The target is a cupin domain-containing protein from Bacillota. Its binding site combines a short helix near the N-terminus, the proline-rich loop leading into that helix, and neighbouring loops and strand residues. The binder is a 67-residue minibinder that meets this surface with two helices. All structures and binding outcomes here come from computation, and none has been measured.

Target sequence: MAKKYVLIEEPKPAPQDEMLKGILRRVAWLDDNVIKGAPYFDAAWIVKEIPKRPRINLHRHDFDEFLGFMGADPENHMDLGCEVEVQVDDDIMILRKTCLIFIPAGVKHGIGAVTNLTRPVLCYSGGPNAAYIAIKEENA

Starting binder: SNEELIKELNEFKKEFISYYFDLLHKAMEAYRKGKISYEEAREISKILGEMLDMFEKYDKRLKKILS

Backbone model:
Amino acid sequence: MAKKYVLIEEPKPAPQDEMLKGILRRVAWLDDNVIKGAPYFDAAWIVKEIPKRPRINLHRHDFDEFLGFMGADPENHMDLGCEVEVQVDDDIMILRKTCLIFIPAGVKHGIGAVTNLTRPVLCYSGGPNAAYIAIKEENA
Amino acid sequence: SNEELIKELNEFKKEFISYYFDLLHKAMEAYRKGKISYEEAREISKILGEMLDMFEKYDKRLKKILS
């Protein structure tokens, strides 16, 4: 009988990974292209600082998303070991602690600078398998 | 002065990187909407990554000349 599950030990690269080479170490990439009908999941280690830019590039989705950051030191698991700049809606946050952000559909968000990186930090995100429509900030 | 030119190069780099992430998001939006295939998004990302490598190479070279 066919197995009722799929084990992925060598993830397919995310479409954008070549643009983030040297910054990310891919852990997981799952979307409808990898397995039709699967929920979306994106996980990678951030291993290089990202400098502050004049603006944070924002985007939004027509689905609910979670976005998380996890510290790599089990003996200090709630400390990221870095500073991560994140904008959600009009709020710009500097994250220093392991956390999870729930971002409702239609809410603009983006990751900015990553600074004072003393060790890798895990960045992950996910959402449902729905036909995703990226909504431009102007159309909202 | 060379110090002024280095400051201008640093500002230019910040703007270049901002547009680089704009392009990343536009490519991913197109992919998620099904406007381009997985393979097309990968190919675009590779070309853009090479452009960033070239930019950083010359940015470093110019700053060394000016230092």
């Amino acid at each position: 009988m066919a197995k009722k599950y799929v084990l992925i030990e060598e993830p397919k690269p995310a479409p954008q990974d070549e643009m983030l080479k040297g910054i990310l170490r891919r852990v997981a990439w799952l979307d409808d292209n990898v397995i039709k009908g699967a929920p979306y999941f994106d996980a990678a280690w951030i291993v290089k600082e990202i400098p502050k830019r004049p603006r944070i590039n924002l985007h939004r989705h027509d689905f609910d998303e979670f976005l998380g950051f996890m510290g790599a030191d089990p003996e200090n698991h709630m400390d990221l070991g870095c500073e991560v700049e994140v904008q959600v809606d009009d709020d710009i946050m500097i994250l220093r602690k392991t956390c999870l952000i729930f971002i409702p559909a239609g809410v603009k968000h983006g990751i900015g600078a990553v600074t004072n990186l003393t060790r890798p930090v895990l960045c992950y995100s996910g959402g449902p398998n729905a036909a995703y429509i990226a909504i431009k900030e102007e159309n909202a | 002065s060379n110090e002024e030119l280095i400051k201008e190069l640093n500002e230019f780099k910040k703007e270049f990187i901002s547009y680089y992430f704009d392009l990343l998001h536009k490519a991913m939006e197109a992919y998620r909407k099904g406007k381009i295939s997985y393979e097309e998004a990968r190919e675009i990302s590779k070309i853009l990554g090479e452009m960033l490598d070239m930019f950083e190479k010359y940015d470093k070279r110019l700053k060394k000349i000016l230092s």

In the starting model, the binder's first helix runs from the target's Arg53–His59 loop across to target Met19 and Pro15, while the second lies along target Lys12–Lys21. Each round applies one or more changes to the working design, meaning the best binder so far, and is judged against it.

Round 1 tries L23M/K46M, and predicted affinity decreases. Binder Leu23, in the first helix, has no stable contact with the target, while Lys46, in the second, rests against target Glu18. Losing a positive charge beside that glutamate could be the cost, but the variant has no reliable pose and the two changes cannot be separated.

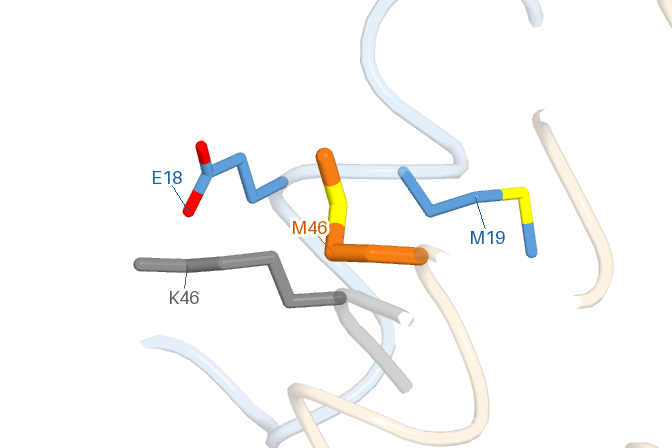
K46M near target Glu18 and Met19, with the old side chain in gray, the new one in orange and target residues in blue. In every panel, a dashed line is a polar contact in that particular model; the text follows the consensus of the predictions, so the two can differ.

In round 2, D22Y is predicted to diminish binding. The binder's Asp22, in the first helix, forms a salt bridge with target Arg55 and a hydrogen bond to target Asn57. Tyrosine is bulkier and cannot supply the charge, which probably matters, though the variant's pose is too uncertain to inspect.

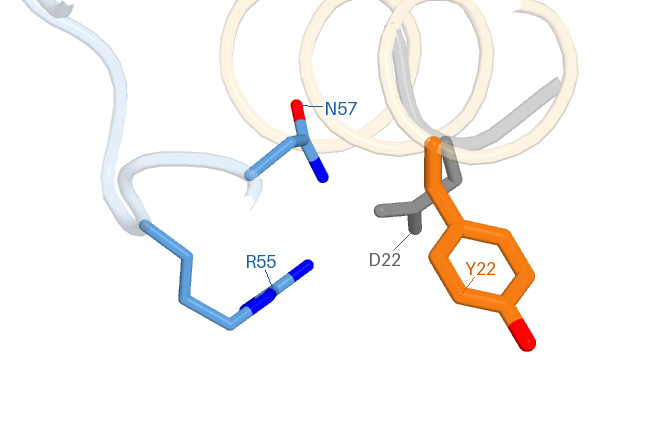
D22Y beside target Arg55 and Asn57.

Round 3 reverses a charge in the first helix with K26D, and predicted affinity stays about the same. Neither lysine nor aspartate holds a steady contact with the target. Some contacts shift elsewhere without a net benefit, so the starting binder remains the working design.

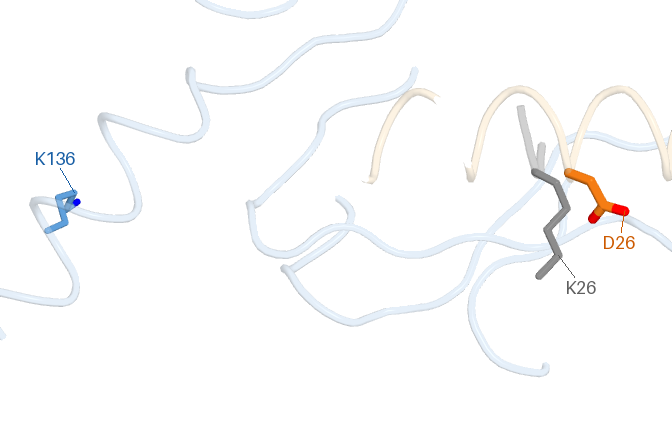
K26D, with target Lys136.

With Y38Q in round 4, the modelled interface deteriorates. Tyr38, in the binder's second helix, lies against target Lys12, Pro15 and Asn33 and hydrogen-bonds to the backbone of target Pro13. Glutamine only grazes this area, and nearby binder Arg42 loses its proline contacts and its salt bridge to target Glu18. A broad aromatic ring seems to suit this proline-rich surface better than a flexible amide.

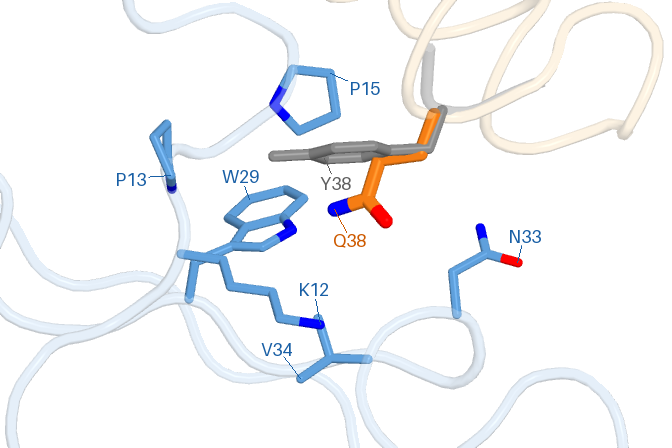
Y38Q among target Lys12, Pro13, Pro15 and Asn33.

Round 5 combines K14G/S18T in the first helix, and predicted affinity increases. Binder Lys14 lay against target Pro54, which glycine hardly reaches, and binder Glu15 now contacts that proline. Thr18 keeps serine's backbone hydrogen bond with target Asn57 and adds packing against target Arg55, plausibly through its extra methyl group. Neither change is tested alone, so the credit goes to the pair, and both enter the working design.

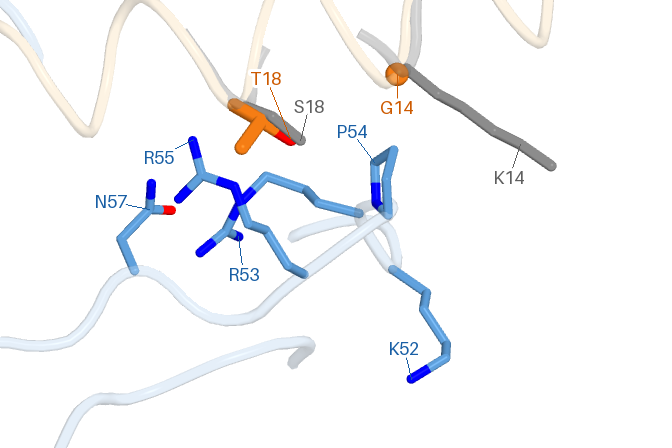
K14G/S18T along target Arg53, Pro54, Arg55 and Asn57.

G14R/H25Q, in round 6, leaves the modelled interface about as good as before. Binder Arg14 restores contact with target Pro54 as binder Glu15 gives it up. Further along the first helix, Gln25 packs against target Asn57 as histidine did, and adds a hydrogen bond to its backbone and contact with target His59. Extra contacts need not add up to a gain, and the pair is not kept.

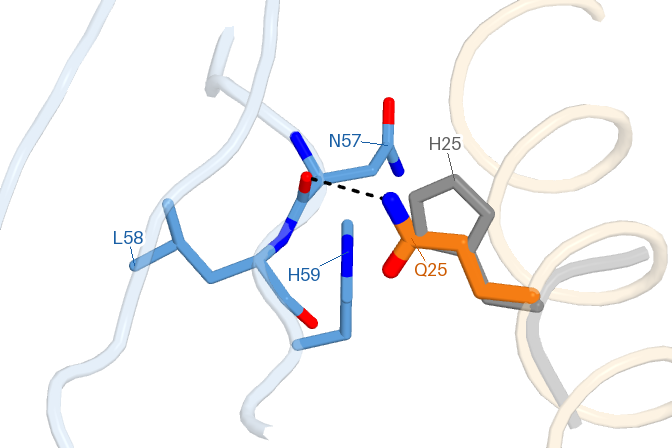
H25Q next to target Asn57, Leu58 and His59.

Round 7 swaps an aromatic residue on each helix, Y31H/Y38W, and predicted affinity decreases sharply. Binder Tyr31 packs against target Pro15, Asp31 and Asn33 and hydrogen-bonds to that aspartate, whereas the shorter histidine makes only glancing contact. Binder Trp38 still covers target Pro15 and packs against Pro13, but loses the hydrogen bond to the Pro13 backbone. Both tyrosine hydroxyls disappear at once, and either loss could contribute.

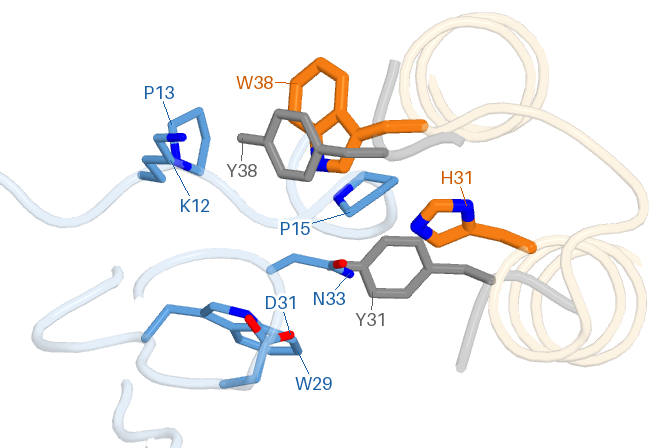
Y31H/Y38W around target Pro13, Pro15, Asp31 and Asn33.

The modelled interface improves in round 8 with I17L. In the binder's first helix, isoleucine packs against target Arg53, while leucine reaches target Pro51 as well. Binder Phe21 moves from target Met19 and Leu20 toward Ile50, and binder Tyr20 regains the contacts with target Met19 that it lost in round 5. Leucine branches farther from the backbone and favors helices more, either of which may help. The change is carried forward.

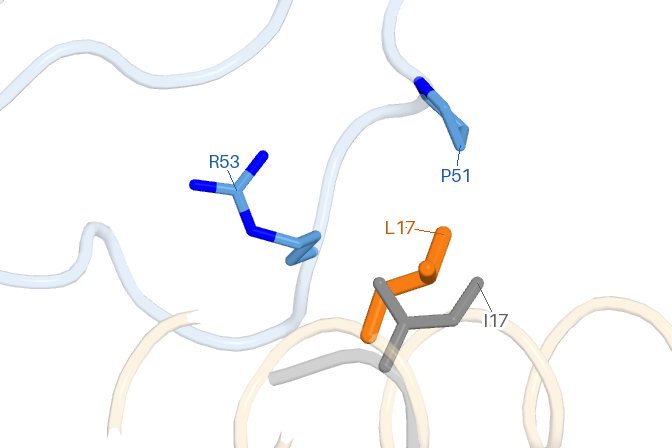
I17L against target Pro51 and Arg53.

Round 9 introduces A27L, which is predicted to boost binding. Alanine at this first-helix position has no lasting target contact, and leucine only brushes target Met19. The more notable differences lie elsewhere: binder Arg32 gains a hydrogen bond to target His61, and binder Ser45 gains hydrogen bonds to the backbone of target Gln16 and Glu18. The larger side chain may act indirectly, by adjusting how the two helices sit. Leu27 joins the working design.

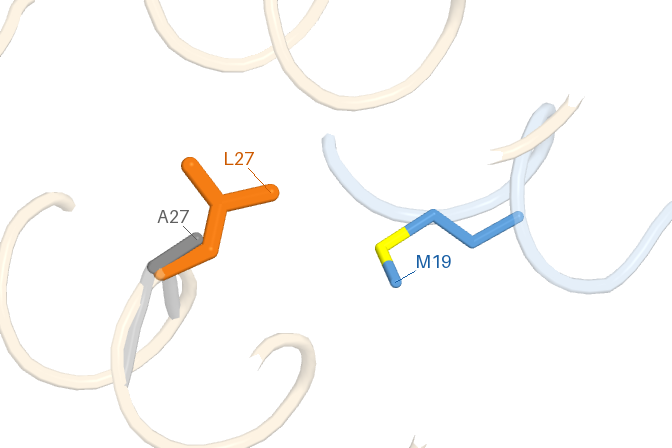
A27L near target Met19.

Round 10 applies K26D to this updated binder, and predicted affinity decreases. Position 26 again has no steady target contact with either side chain, but the bond from binder Arg32 to target His61 is lost. The contacts do not show why. A change that was neutral in round 3 can evidently carry a cost in another background.

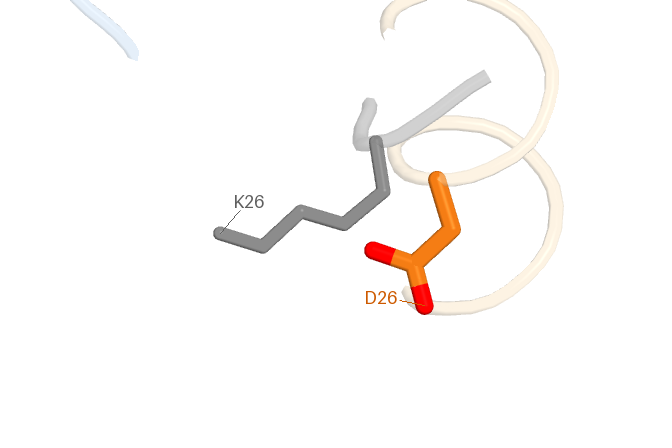
K26D, with no target residue close enough to be drawn.

In round 11, R32N/R42Y is predicted to diminish binding. Binder Asn32 is shorter than arginine and loses the hydrogen bond to target His61. In the second helix, Tyr42 keeps the packing against target Pro13 and Pro15 but trades the salt bridge with target Glu18 for a hydrogen bond and packing. Binder Ser45 also loses much of its bonding to the target backbone. This round alone cannot apportion the loss.

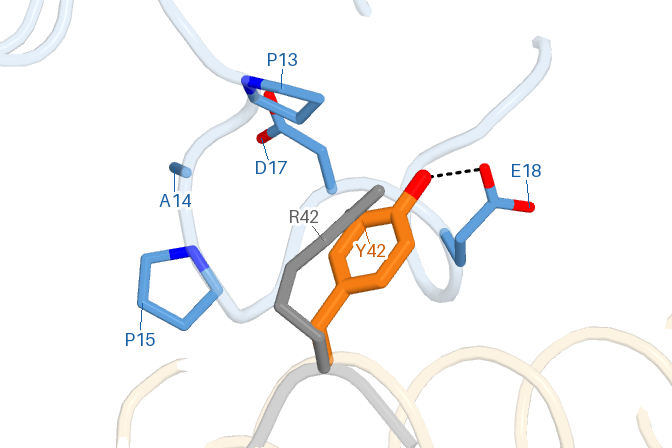
R42Y beside target Pro13, Pro15 and Glu18.

Round 12 pairs K26D/E29N in the first helix, and the modelled interface deteriorates. Neither original residue holds a steady target contact. Binder Asp26 now forms a salt bridge with target Lys136, and Asn29 skims target Ala134. Meanwhile, binder Met28 leaves target Trp29, and binder Tyr31 and Arg32 lose their hydrogen bonds to target Asp31 and His61. The new peripheral salt bridge apparently does not pay for these losses.

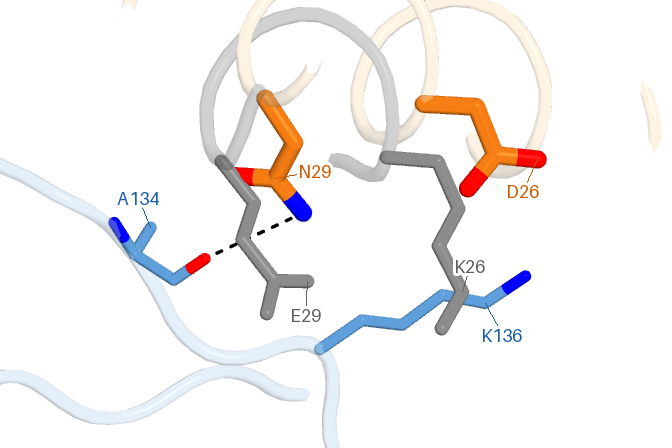
K26D/E29N facing target Ala134 and Lys136.

Predicted affinity decreases steeply with S45N in round 13. Ser45, in the binder's second helix, hydrogen-bonds to the backbone of target Pro15, Gln16, Glu18 and Met19. Asparagine keeps most of these bonds, loses the one to Gln16 and adds packing against Pro15 and Met19. Farther away, binder Phe21 and Arg32 let go of target Ile50 and His61. The likely problem is size, with a larger group in this tight spot nudging the whole binder.

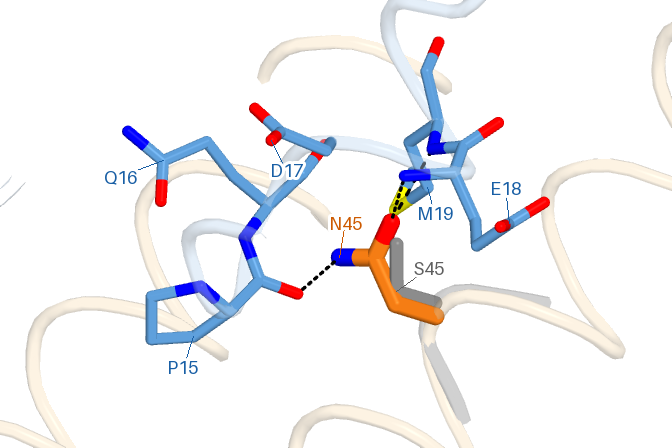
S45N against the target segment from Pro15 to Met19.

Round 14 tests E29N/R42Y, with no appreciable change in predicted affinity. Binder position 29 has no steady target contact before or after. Binder Tyr42 behaves as in round 11, covering target Pro13 and Pro15 and hydrogen-bonding to Glu18, and binder Ser45 sheds the same backbone bonds. Tyrosine therefore looks tolerable at 42, which points toward R32N as the liability in round 11. The working design stays as it is.

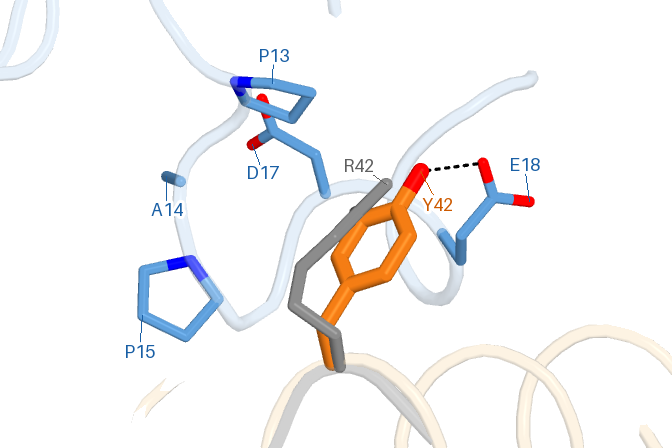
R42Y with target Pro13, Pro15 and Glu18.

L24S/Y31L, in round 15, is predicted to diminish binding greatly. Binder Leu24 sits in the middle of the interface against target Gln16, Met19 and Leu20, and serine retains only Met19. Binder Leu31 still touches target Pro15 but cannot hydrogen-bond to target Asp31. Binder His25 and Arg32 also lose contacts with the target's Asn57–His61 stretch. Reduced hydrophobic packing and the missing hydroxyl are both plausible causes.

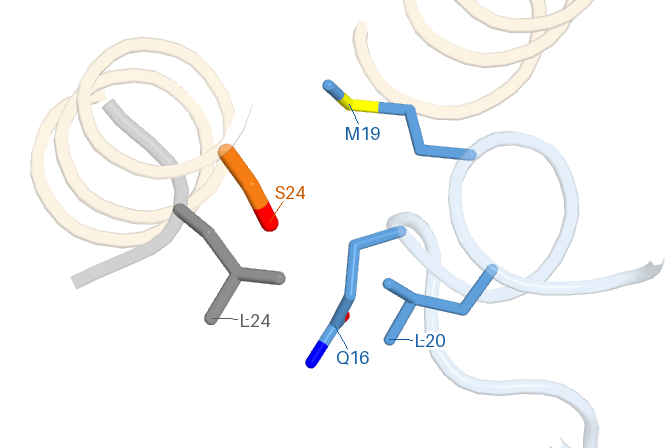
L24S opposite target Gln16, Met19 and Leu20.

Round 16 isolates R32N, and predicted affinity decreases. The hydrogen bond to target His61 goes, along with the contacts of binder His25 with target His59, binder Met28 with target Trp29, and binder Tyr31 with target Asp31. This supports the suspicion from round 14, and suggests that arginine's reach helps hold this end of the first helix in place.

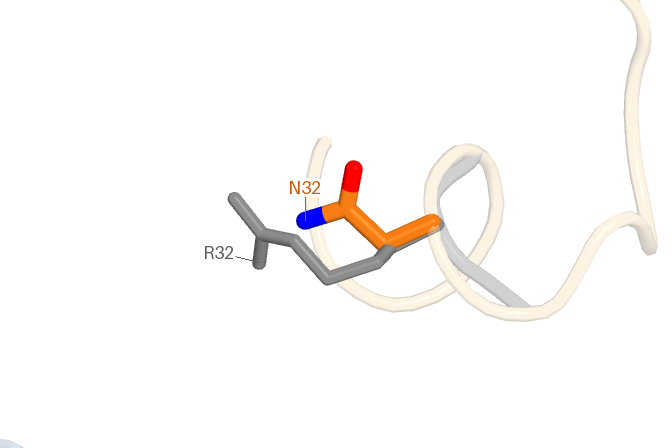
R32N, with the old binder laid onto the new pose and no target residue close enough to be drawn.

Round 17 makes the first-helix changes Y20P/H25Y, and the modelled interface deteriorates badly. Binder Tyr20 packs against target Met19 and hydrogen-bonds to its backbone, while proline scarcely touches it. Binder Tyr25 contacts target Asn57, Leu58 and His59 just as histidine does. Proline is the likelier culprit, since it also disrupts a helix's backbone hydrogen bonding, but it is not tested alone.

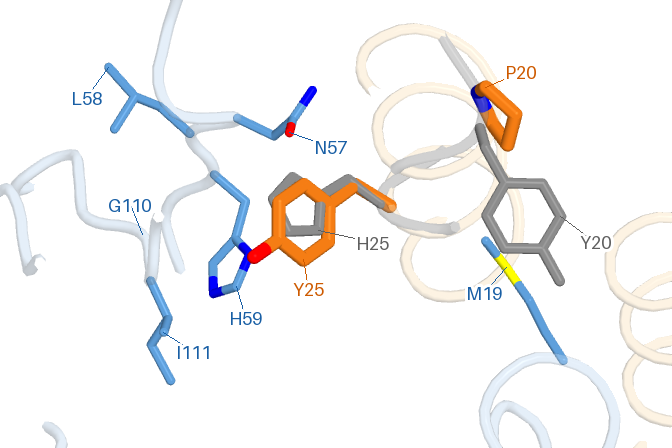
Y20P/H25Y with target Met19, Asn57, Leu58 and His59.

In round 18, S45M is predicted to diminish binding. Methionine packs against target Pro15, Gln16 and Met19 but makes none of serine's hydrogen bonds to the backbone, and binder Arg32 again loses target His61. Asparagine kept most of those bonds and fared worse still, so small size probably matters here beyond hydrogen bonding alone.

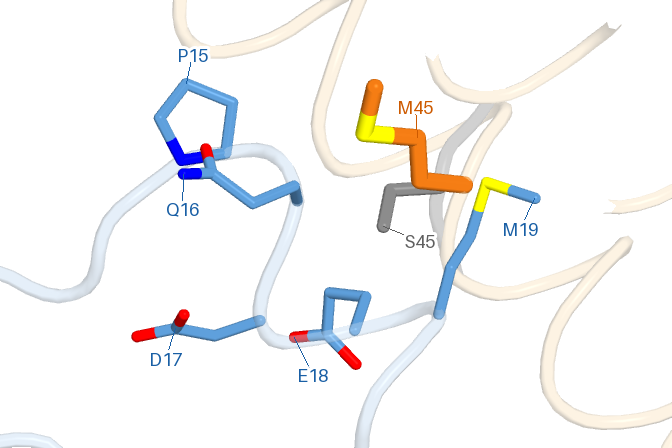
S45M against the target segment from Pro15 to Met19.

Round 19 lengthens an acidic side chain in the second helix with D53E, and predicted affinity is essentially unchanged. Binder Asp53 forms a salt bridge with target Lys21, which glutamate only just reaches. That bridge seems to contribute little, and the change is not adopted.

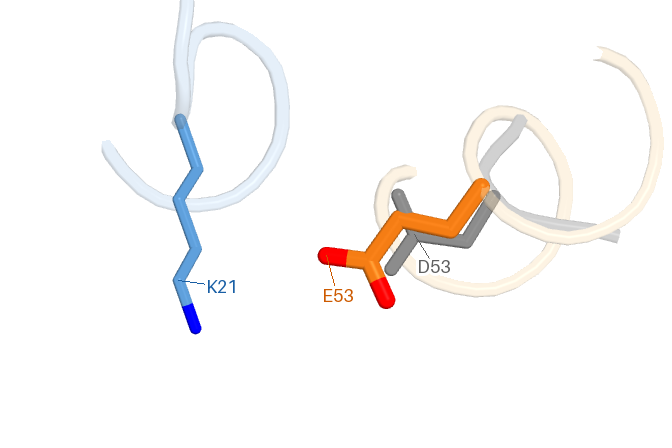
D53E near target Lys21.

The best design overall is the one from round 9, carrying K14G/I17L/S18T/A27L. Its predicted binding is far better than the starting binder's, and its interface is modelled with confidence.

Final binder: SNEELIKELNEFKGEFLTYYFDLLHKLMEAYRKGKISYEEAREISKILGEMLDMFEKYDKRLKKILS

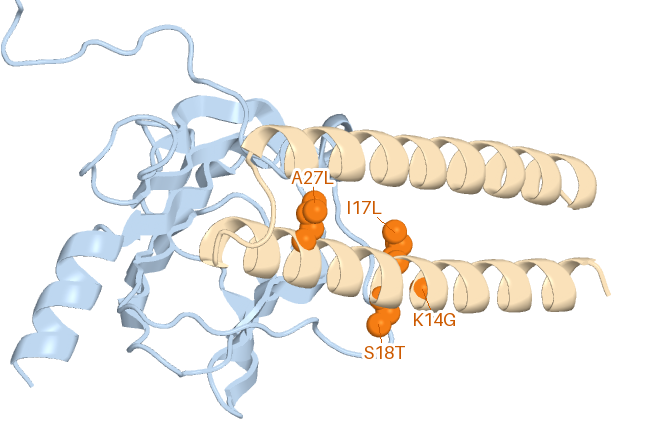
The final complex, with the target in pale blue, the binder in pale orange and the side chains that differ from the start as orange spheres.

Against this target, the predictions favor a hydrophobic centre held by well-placed polar groups. Binder Leu24 and Met28 cover the surface formed by target Pro15, Gln16, Met19, Leu20 and Trp29, with binder Tyr20 and Leu48 against Met19 and Leu27 at the margin. On the target's Ile50–His61 stretch, the preferred binder has leucine at 17, an aromatic ring at 21, aspartate at 22 to pair with target Arg55, and a long arginine at 32 to reach target His61. Thr18 is favored together with Gly14. At the target's proline-rich loop, binder tyrosines 31 and 38 supply both ring packing and hydrogen bonds, and position 45 does best with a small serine facing the backbone.

The models leave some freedom at binder positions 14, 25, 29, 42 and 53, mostly on the evidence of paired changes. They argue against enlarging Ser45, replacing Asp22 with a bulky neutral residue, shortening Arg32, giving up Tyr31 or Tyr38, and putting aspartate at 26 in the final background. Shrinking Leu24 and placing proline in the first helix also look risky, although each was tried only alongside another change.